# Stepwise mutation of a nanobody against a bacterial cupin protein

The target was a bacterial cupin domain-containing protein.

Target sequence: MTYTPHEGPPETELQQTETGKRAAGPGWFVVNAREAPWERLEGGGQATLLEPKQHRFEQLGVNVHVLSPGEPSTKYHGESAQEGFLVISGECTLLVEGAERTLRAWDFFHCPAWTHHAIVGAGDGPCAIVMIGHRPDEEIDYPADPAAASYGAAADPPTNSGREAYADWPESAEVAYQEGWLPQVNRG

Starting nanobody, numbered sequentially along the chain: QVQLVESGGGVVQAGGSLRLSCAASGSTGLIKEMAWYRQAPGNVRRLVAAIGTKDGSTNYEDSVRGRFTISRDNAENTVSLQMNSLKPEDTAIYYCNVEYYSDAFQVYVGSWGQGTQVTVSS

All structures and binding effects described here were inferred by computation, not observed in experiments.

1. The first step was F105Y in CDR3, where Phe105 lay against target Glu39, Leu41, Gln46, Ala47 and His65. Predicted binding was essentially unchanged, and the starting nanobody remained the working design. Tyr105 hydrogen-bonded to the backbone of target Leu41 and Gly45, but its packing shifted and binder Glu99 lost its salt bridge to target Arg163. Gains and losses may have cancelled.

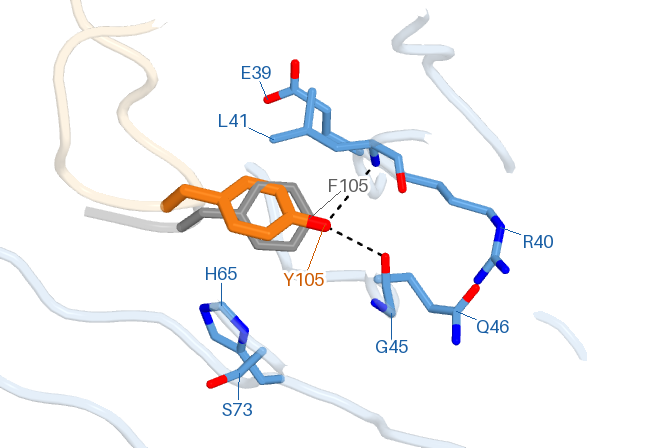
F105Y near target Leu41, Gly45 and His65, with the old side chain gray, the new one orange and target residues blue. Here and below, any dashes link polar atoms that lie close in one sampled model; some don't hold up in repeat predictions, and the text doesn't count them.

2. Y101R+S111R changed two CDR3 residues: Tyr101, which rested on target Arg56, and Ser111, which hydrogen-bonded to target Glu171. The pair was inferior by the score and was dropped. Arg101 formed a salt bridge with target Asp137, and Arg111 another with Glu171, but the packing of position 101 on Arg56 disappeared. Exposed charge pairs may have repaid that loss poorly, although neither mutation was isolated.

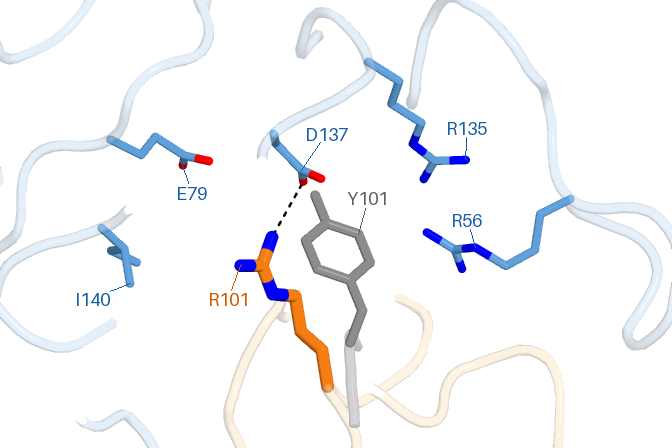
Y101R with target Arg56, Arg135 and Asp137.

3. Y100N+A104V also fell in CDR3. Tyr100 only grazed target Glu39 and Ser172, whereas Ala104 sat against target Glu39 and Ala47 and made a backbone hydrogen bond to His65. Predicted binding was weaker, so neither mutation was kept. Asn100 found no lasting partner, and Val104 contacted only Glu39. Branched valine may have been too bulky there, but the loss of the tyrosine could also have mattered.

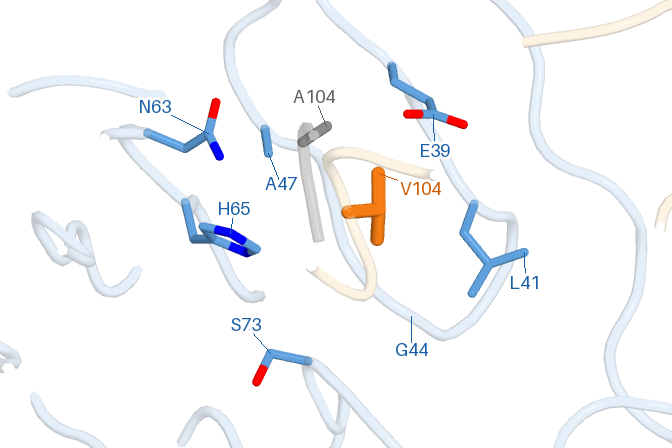
A104V with target Glu39, Ala47 and His65.

4. E99S shortened a CDR3 glutamate that lay along target Arg163, formed a salt bridge with it and hydrogen-bonded to the backbone of Gly162. The variant was far inferior by the score and was discarded. It gave no reliable model of the complex. Serine presumably lacked the reach and charge to engage this target helix.

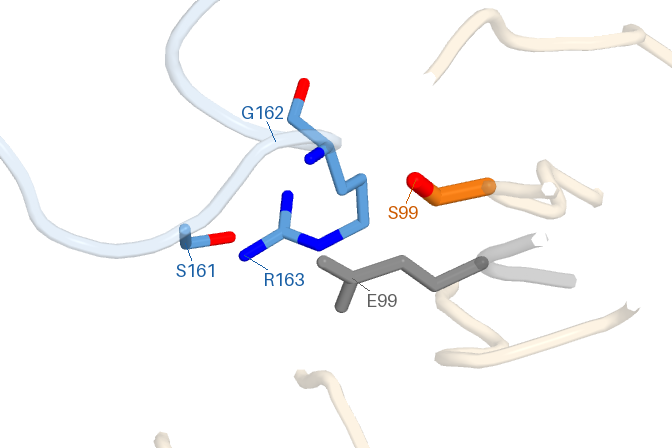
E99S with target Gly162 and Arg163.

5. N97Y replaced a CDR3 asparagine that touched and hydrogen-bonded to the same target Arg163. Predicted binding weakened, and Asn97 was retained. The variant could not be placed on the target with confidence, so its contacts were unknown. A large ring may have crowded a spot suited to a compact polar group.

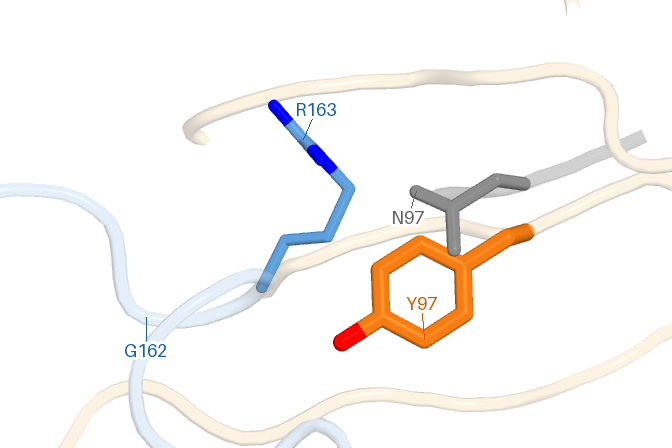
N97Y with target Gly162 and Arg163.

6. In CDR2, K54Q removed the charge of binder Lys54, which formed a salt bridge with target Glu138. The variant was level with the working design by the score and was not adopted. Gln54 made no persistent target contact, suggesting that the bridge had contributed little.

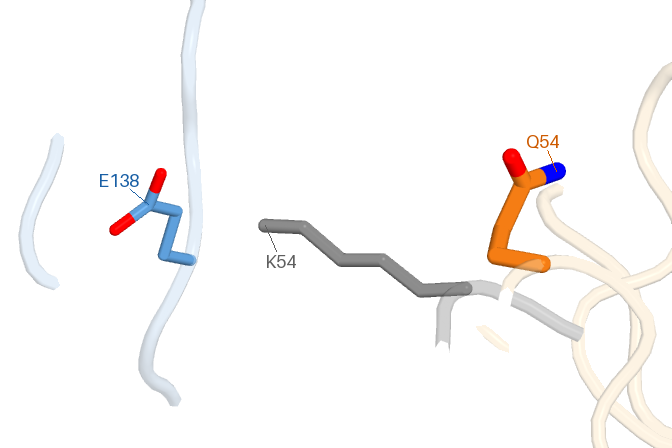
K54Q with target Glu138.

7. K54R exchanged the same lysine, the partner of target Glu138, for another positive residue. Predicted binding again hardly moved, and the lysine stayed. Arg54 preserved the salt bridge. Since keeping and removing the charge gave similar results, this position appeared peripheral.

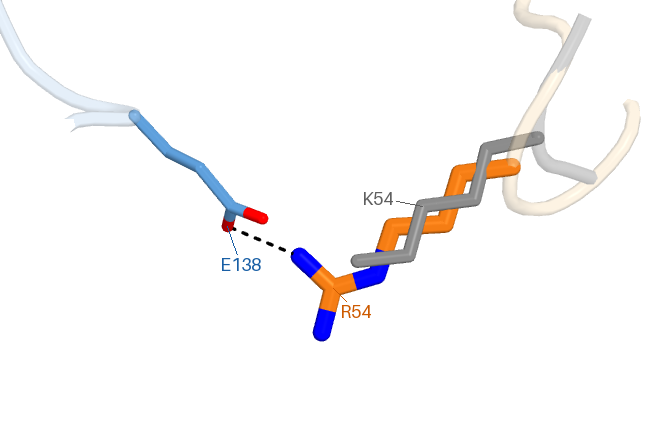
K54R with target Glu138.

8. Y101D put an acid in place of the CDR3 tyrosine resting on target Arg56. Predicted binding was much weaker, and the mutation was rejected. No dependable binding geometry emerged. Although aspartate can pair with arginine, it probably could not replace the broad face of the ring.

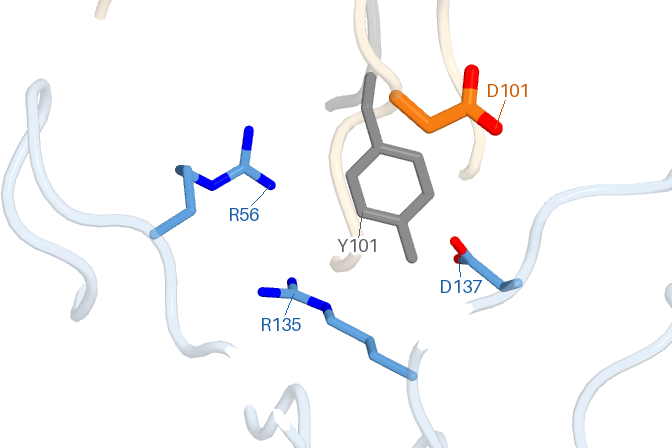
Y101D with target Arg56, Arg135 and Asp137.

9. V107I added a carbon to a CDR3 valine that contacted target Thr74 and Tyr166. The variant was superior by the score and became the working design. Ile107 kept both partners, and binder Tyr108 gained a hydrogen bond to the backbone of target Asp137, although Tyr101 lost its packing on Arg56. The larger nonpolar side chain probably filled the space beside Tyr166 more fully.

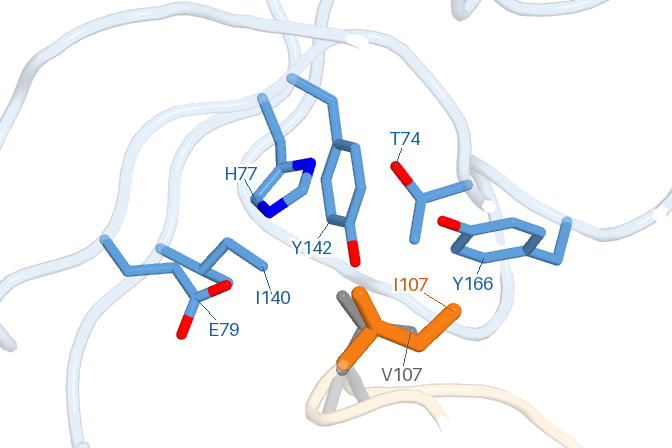
V107I with target Thr74 and Tyr166.

10. D103L removed a CDR3 aspartate that formed salt bridges with target Arg56 and Arg135 and a backbone hydrogen bond to Asn63, but also pressed against the like-charged Glu51. Predicted binding was stronger, and the mutation joined V107I in the working design. Leu103 lay against Glu51 and Arg56, and binder Tyr101 returned to Arg56. Relief of repulsion and nonpolar packing apparently outweighed the lost salt bridges, which also included those of binder Lys54 and Glu99.

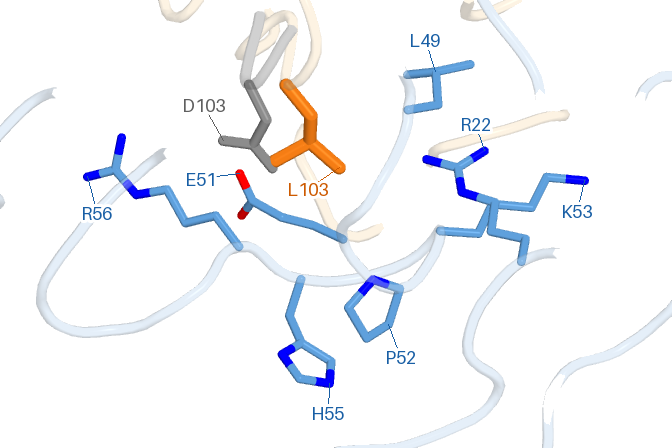
D103L with target Glu51 and Arg56.

11. Y101L replaced the CDR3 tyrosine, which by then rested on target Arg56 and Asp137 and hydrogen-bonded to Arg135 and Asp137. This variant was inferior by the score and was set aside. Leu101 kept only the Arg56 contact, and binder Ser111 and Trp112 lost their hydrogen bonds to target Glu171. Together with the arginine and aspartate variants, this suggested a preference for tyrosine's combination of ring and hydroxyl.

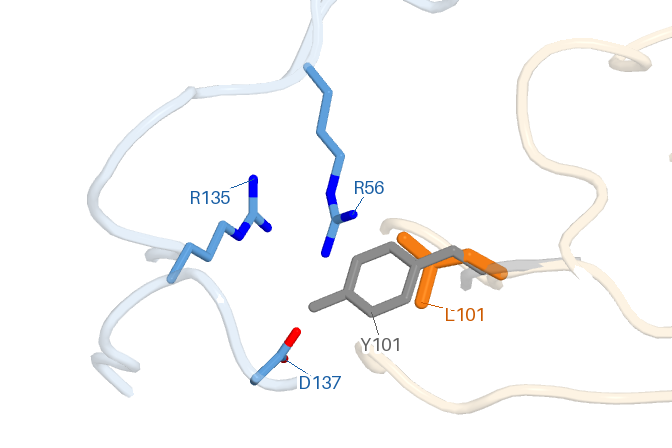
Y101L with target Arg56, Arg135 and Asp137.

12. K32S altered a CDR1 lysine that had no stable target contact. Predicted binding was weaker, so Lys32 stayed. Ser32 likewise had no partner, while binder Ser102 gained a hydrogen bond to target Glu39 and Ser111 lost its bond to Glu171. The contacts did not clearly explain the result.

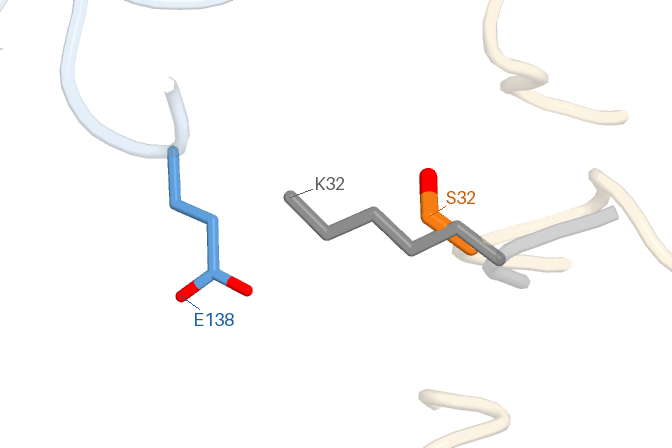
K32S with target Glu138.

13. L30N made a polar residue of a CDR1 leucine that lay against target Gln54 and His55. By the score it was inferior to the working design, which was retained. Asn30 hydrogen-bonded to target Arg56 but gave up the leucine's packing, and binder Ser111 and Trp112 released target Glu171. Nonpolar contact seemed to suit this target loop better than the new hydrogen bond.

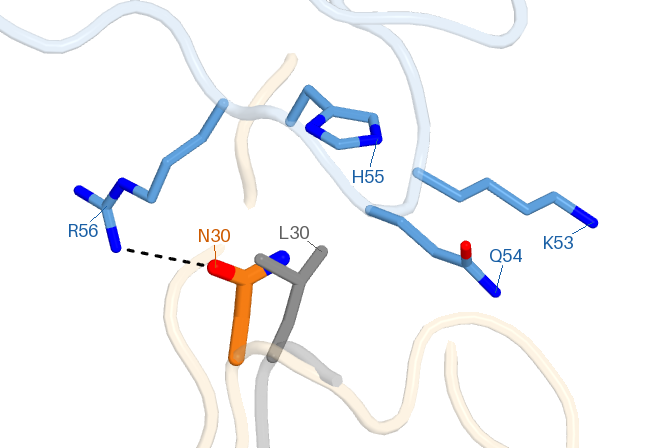
L30N with target Gln54, His55 and Arg56.

14. S102T added a methyl group to a CDR3 serine that only brushed target Glu39. Weaker binding was predicted, and the mutation was not kept. Thr102 made the same marginal contact, and nothing else changed at the interface. Branching may have strained the loop, but the contacts offered no explanation.

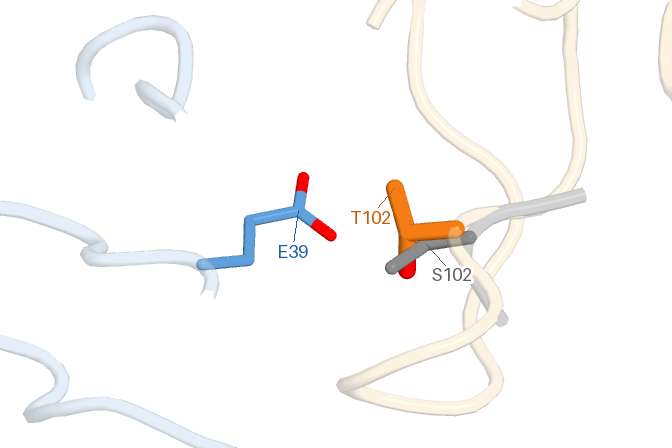
S102T with target Glu39.

15. G110D introduced an acid at a CDR3 glycine in slight contact with target Arg163 and Glu171. The variant proved far inferior by the score and was discarded. Asp110 formed a salt bridge with Arg163, but binder Asn97 lost its packing on that arginine, and Ser111 and Trp112 lost their hydrogen bonds to Glu171. The position probably had little room for a side chain, particularly an acidic one near Glu171.

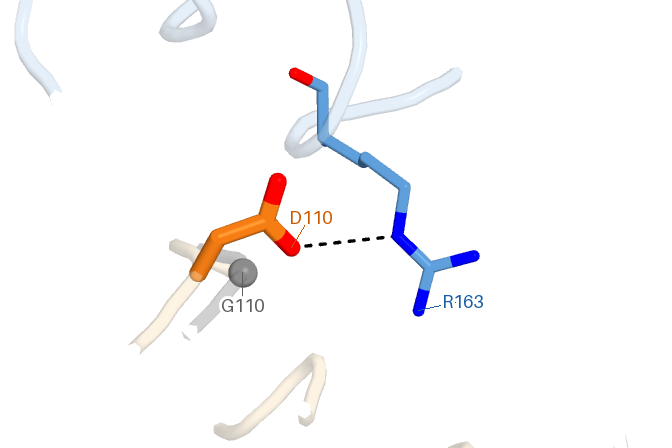
G110D with target Arg163.

16. G29F+S102N combined mutations in CDR1 and CDR3. Gly29 made a backbone hydrogen bond to target Gln54, and Ser102 scarcely reached target Glu39. Predicted binding strengthened, and both mutations entered the working design. Phe29 spread across target Gln54, His55 and Arg56, while Asn102 hydrogen-bonded to Glu39 and Ser172. Binder Leu103 also gained contact with target Leu49, and Gln106 with Asn63 and Met131. The added ring surface and the longer polar reach were both plausible causes, and their shares could not be separated.

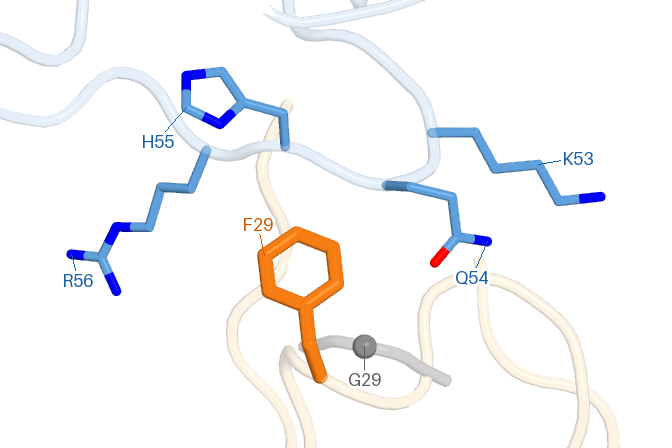
G29F with target Gln54, His55 and Arg56.

17. Y108H+S111H placed two histidines in CDR3. Tyr108 lightly touched target Gly162, Arg163 and Tyr166, and Ser111 hydrogen-bonded to target Glu171. The pair was about equal to the working design by the score and was not adopted. His108 stayed marginal, while His111 kept the hydrogen bond and also leaned on Glu171. Each histidine seemed to do much the same job as the residue it replaced.

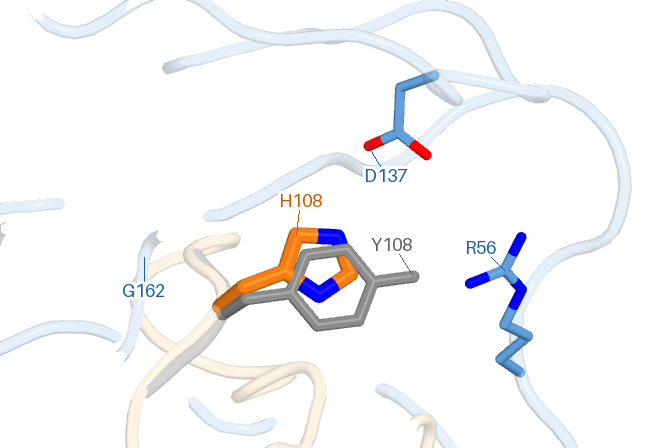
Y108H with target Arg56, Asp137 and Gly162.

18. Q106W enlarged a CDR3 glutamine that lay against target Gly61 and Asn63 and hydrogen-bonded to Asn63 and the backbone of Met131. Predicted binding was weaker, and Gln106 was retained. Trp106 covered more of the target strands, adding Val62 and Ile132, but made neither hydrogen bond. Binder Ala104 also exchanged its backbone bond to target His65 for one to Asn63. Extra bulk apparently did not compensate for the lost polar fit.

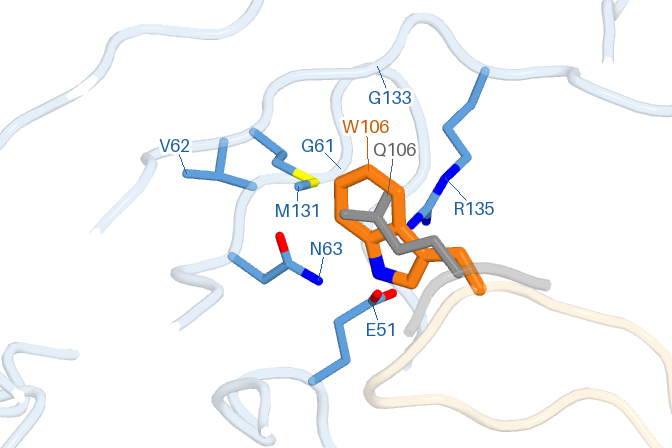
Q106W with target Gly61, Asn63 and Met131.

The best design overall came from step 16 and carried G29F+S102N+D103L+V107I. It was far superior to the starting nanobody by the score, and its interface was predicted with confidence.

Final sequence: QVQLVESGGGVVQAGGSLRLSCAASGSTFLIKEMAWYRQAPGNVRRLVAAIGTKDGSTNYEDSVRGRFTISRDNAENTVSLQMNSLKPEDTAIYYCNVEYYNLAFQIYVGSWGQGTQVTVSS

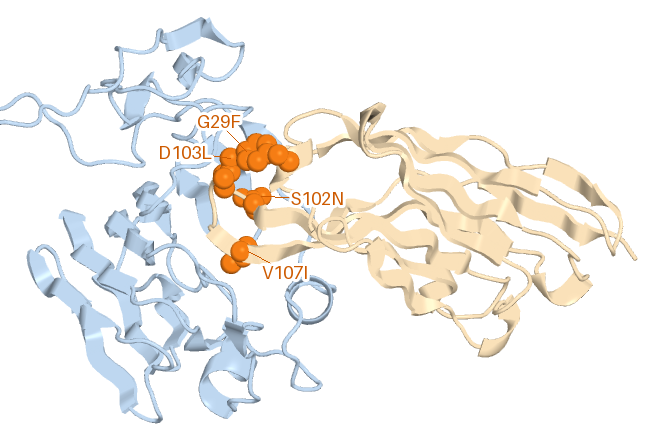
The final complex, with the target pale blue, the binder pale orange and side chains that differ from the start as orange spheres.

The predictions favored an interface carried mainly by CDR3. Against the target strands, they favored a small residue at binder position 104, an aromatic one at 105 and a hydrogen-bonding glutamine at 106. Nonpolar side chains were preferred at 103, beside target Leu49 and Glu51, and at 107, against Tyr166. The target loop from Gln54 to Arg56 suited Tyr101 and nonpolar CDR1 residues, namely Leu30 and possibly Phe29, which was tested only together with Asn102. Target Arg163 was held by binder Glu33, Asn97 and Glu99, and Glu171 by Ser111 and the backbone of Trp112.

The predictions disfavored an acid beside target Glu51, replacement of binder Tyr101 or Lys32, shortening of Glu99, large rings at 97 or 106, threonine at 102 and aspartate in place of Gly110. Added salt bridges did not by themselves strengthen predicted binding, whereas well-fitted nonpolar packing that preserved the hydrogen bonds to target Glu171 accompanied each improvement.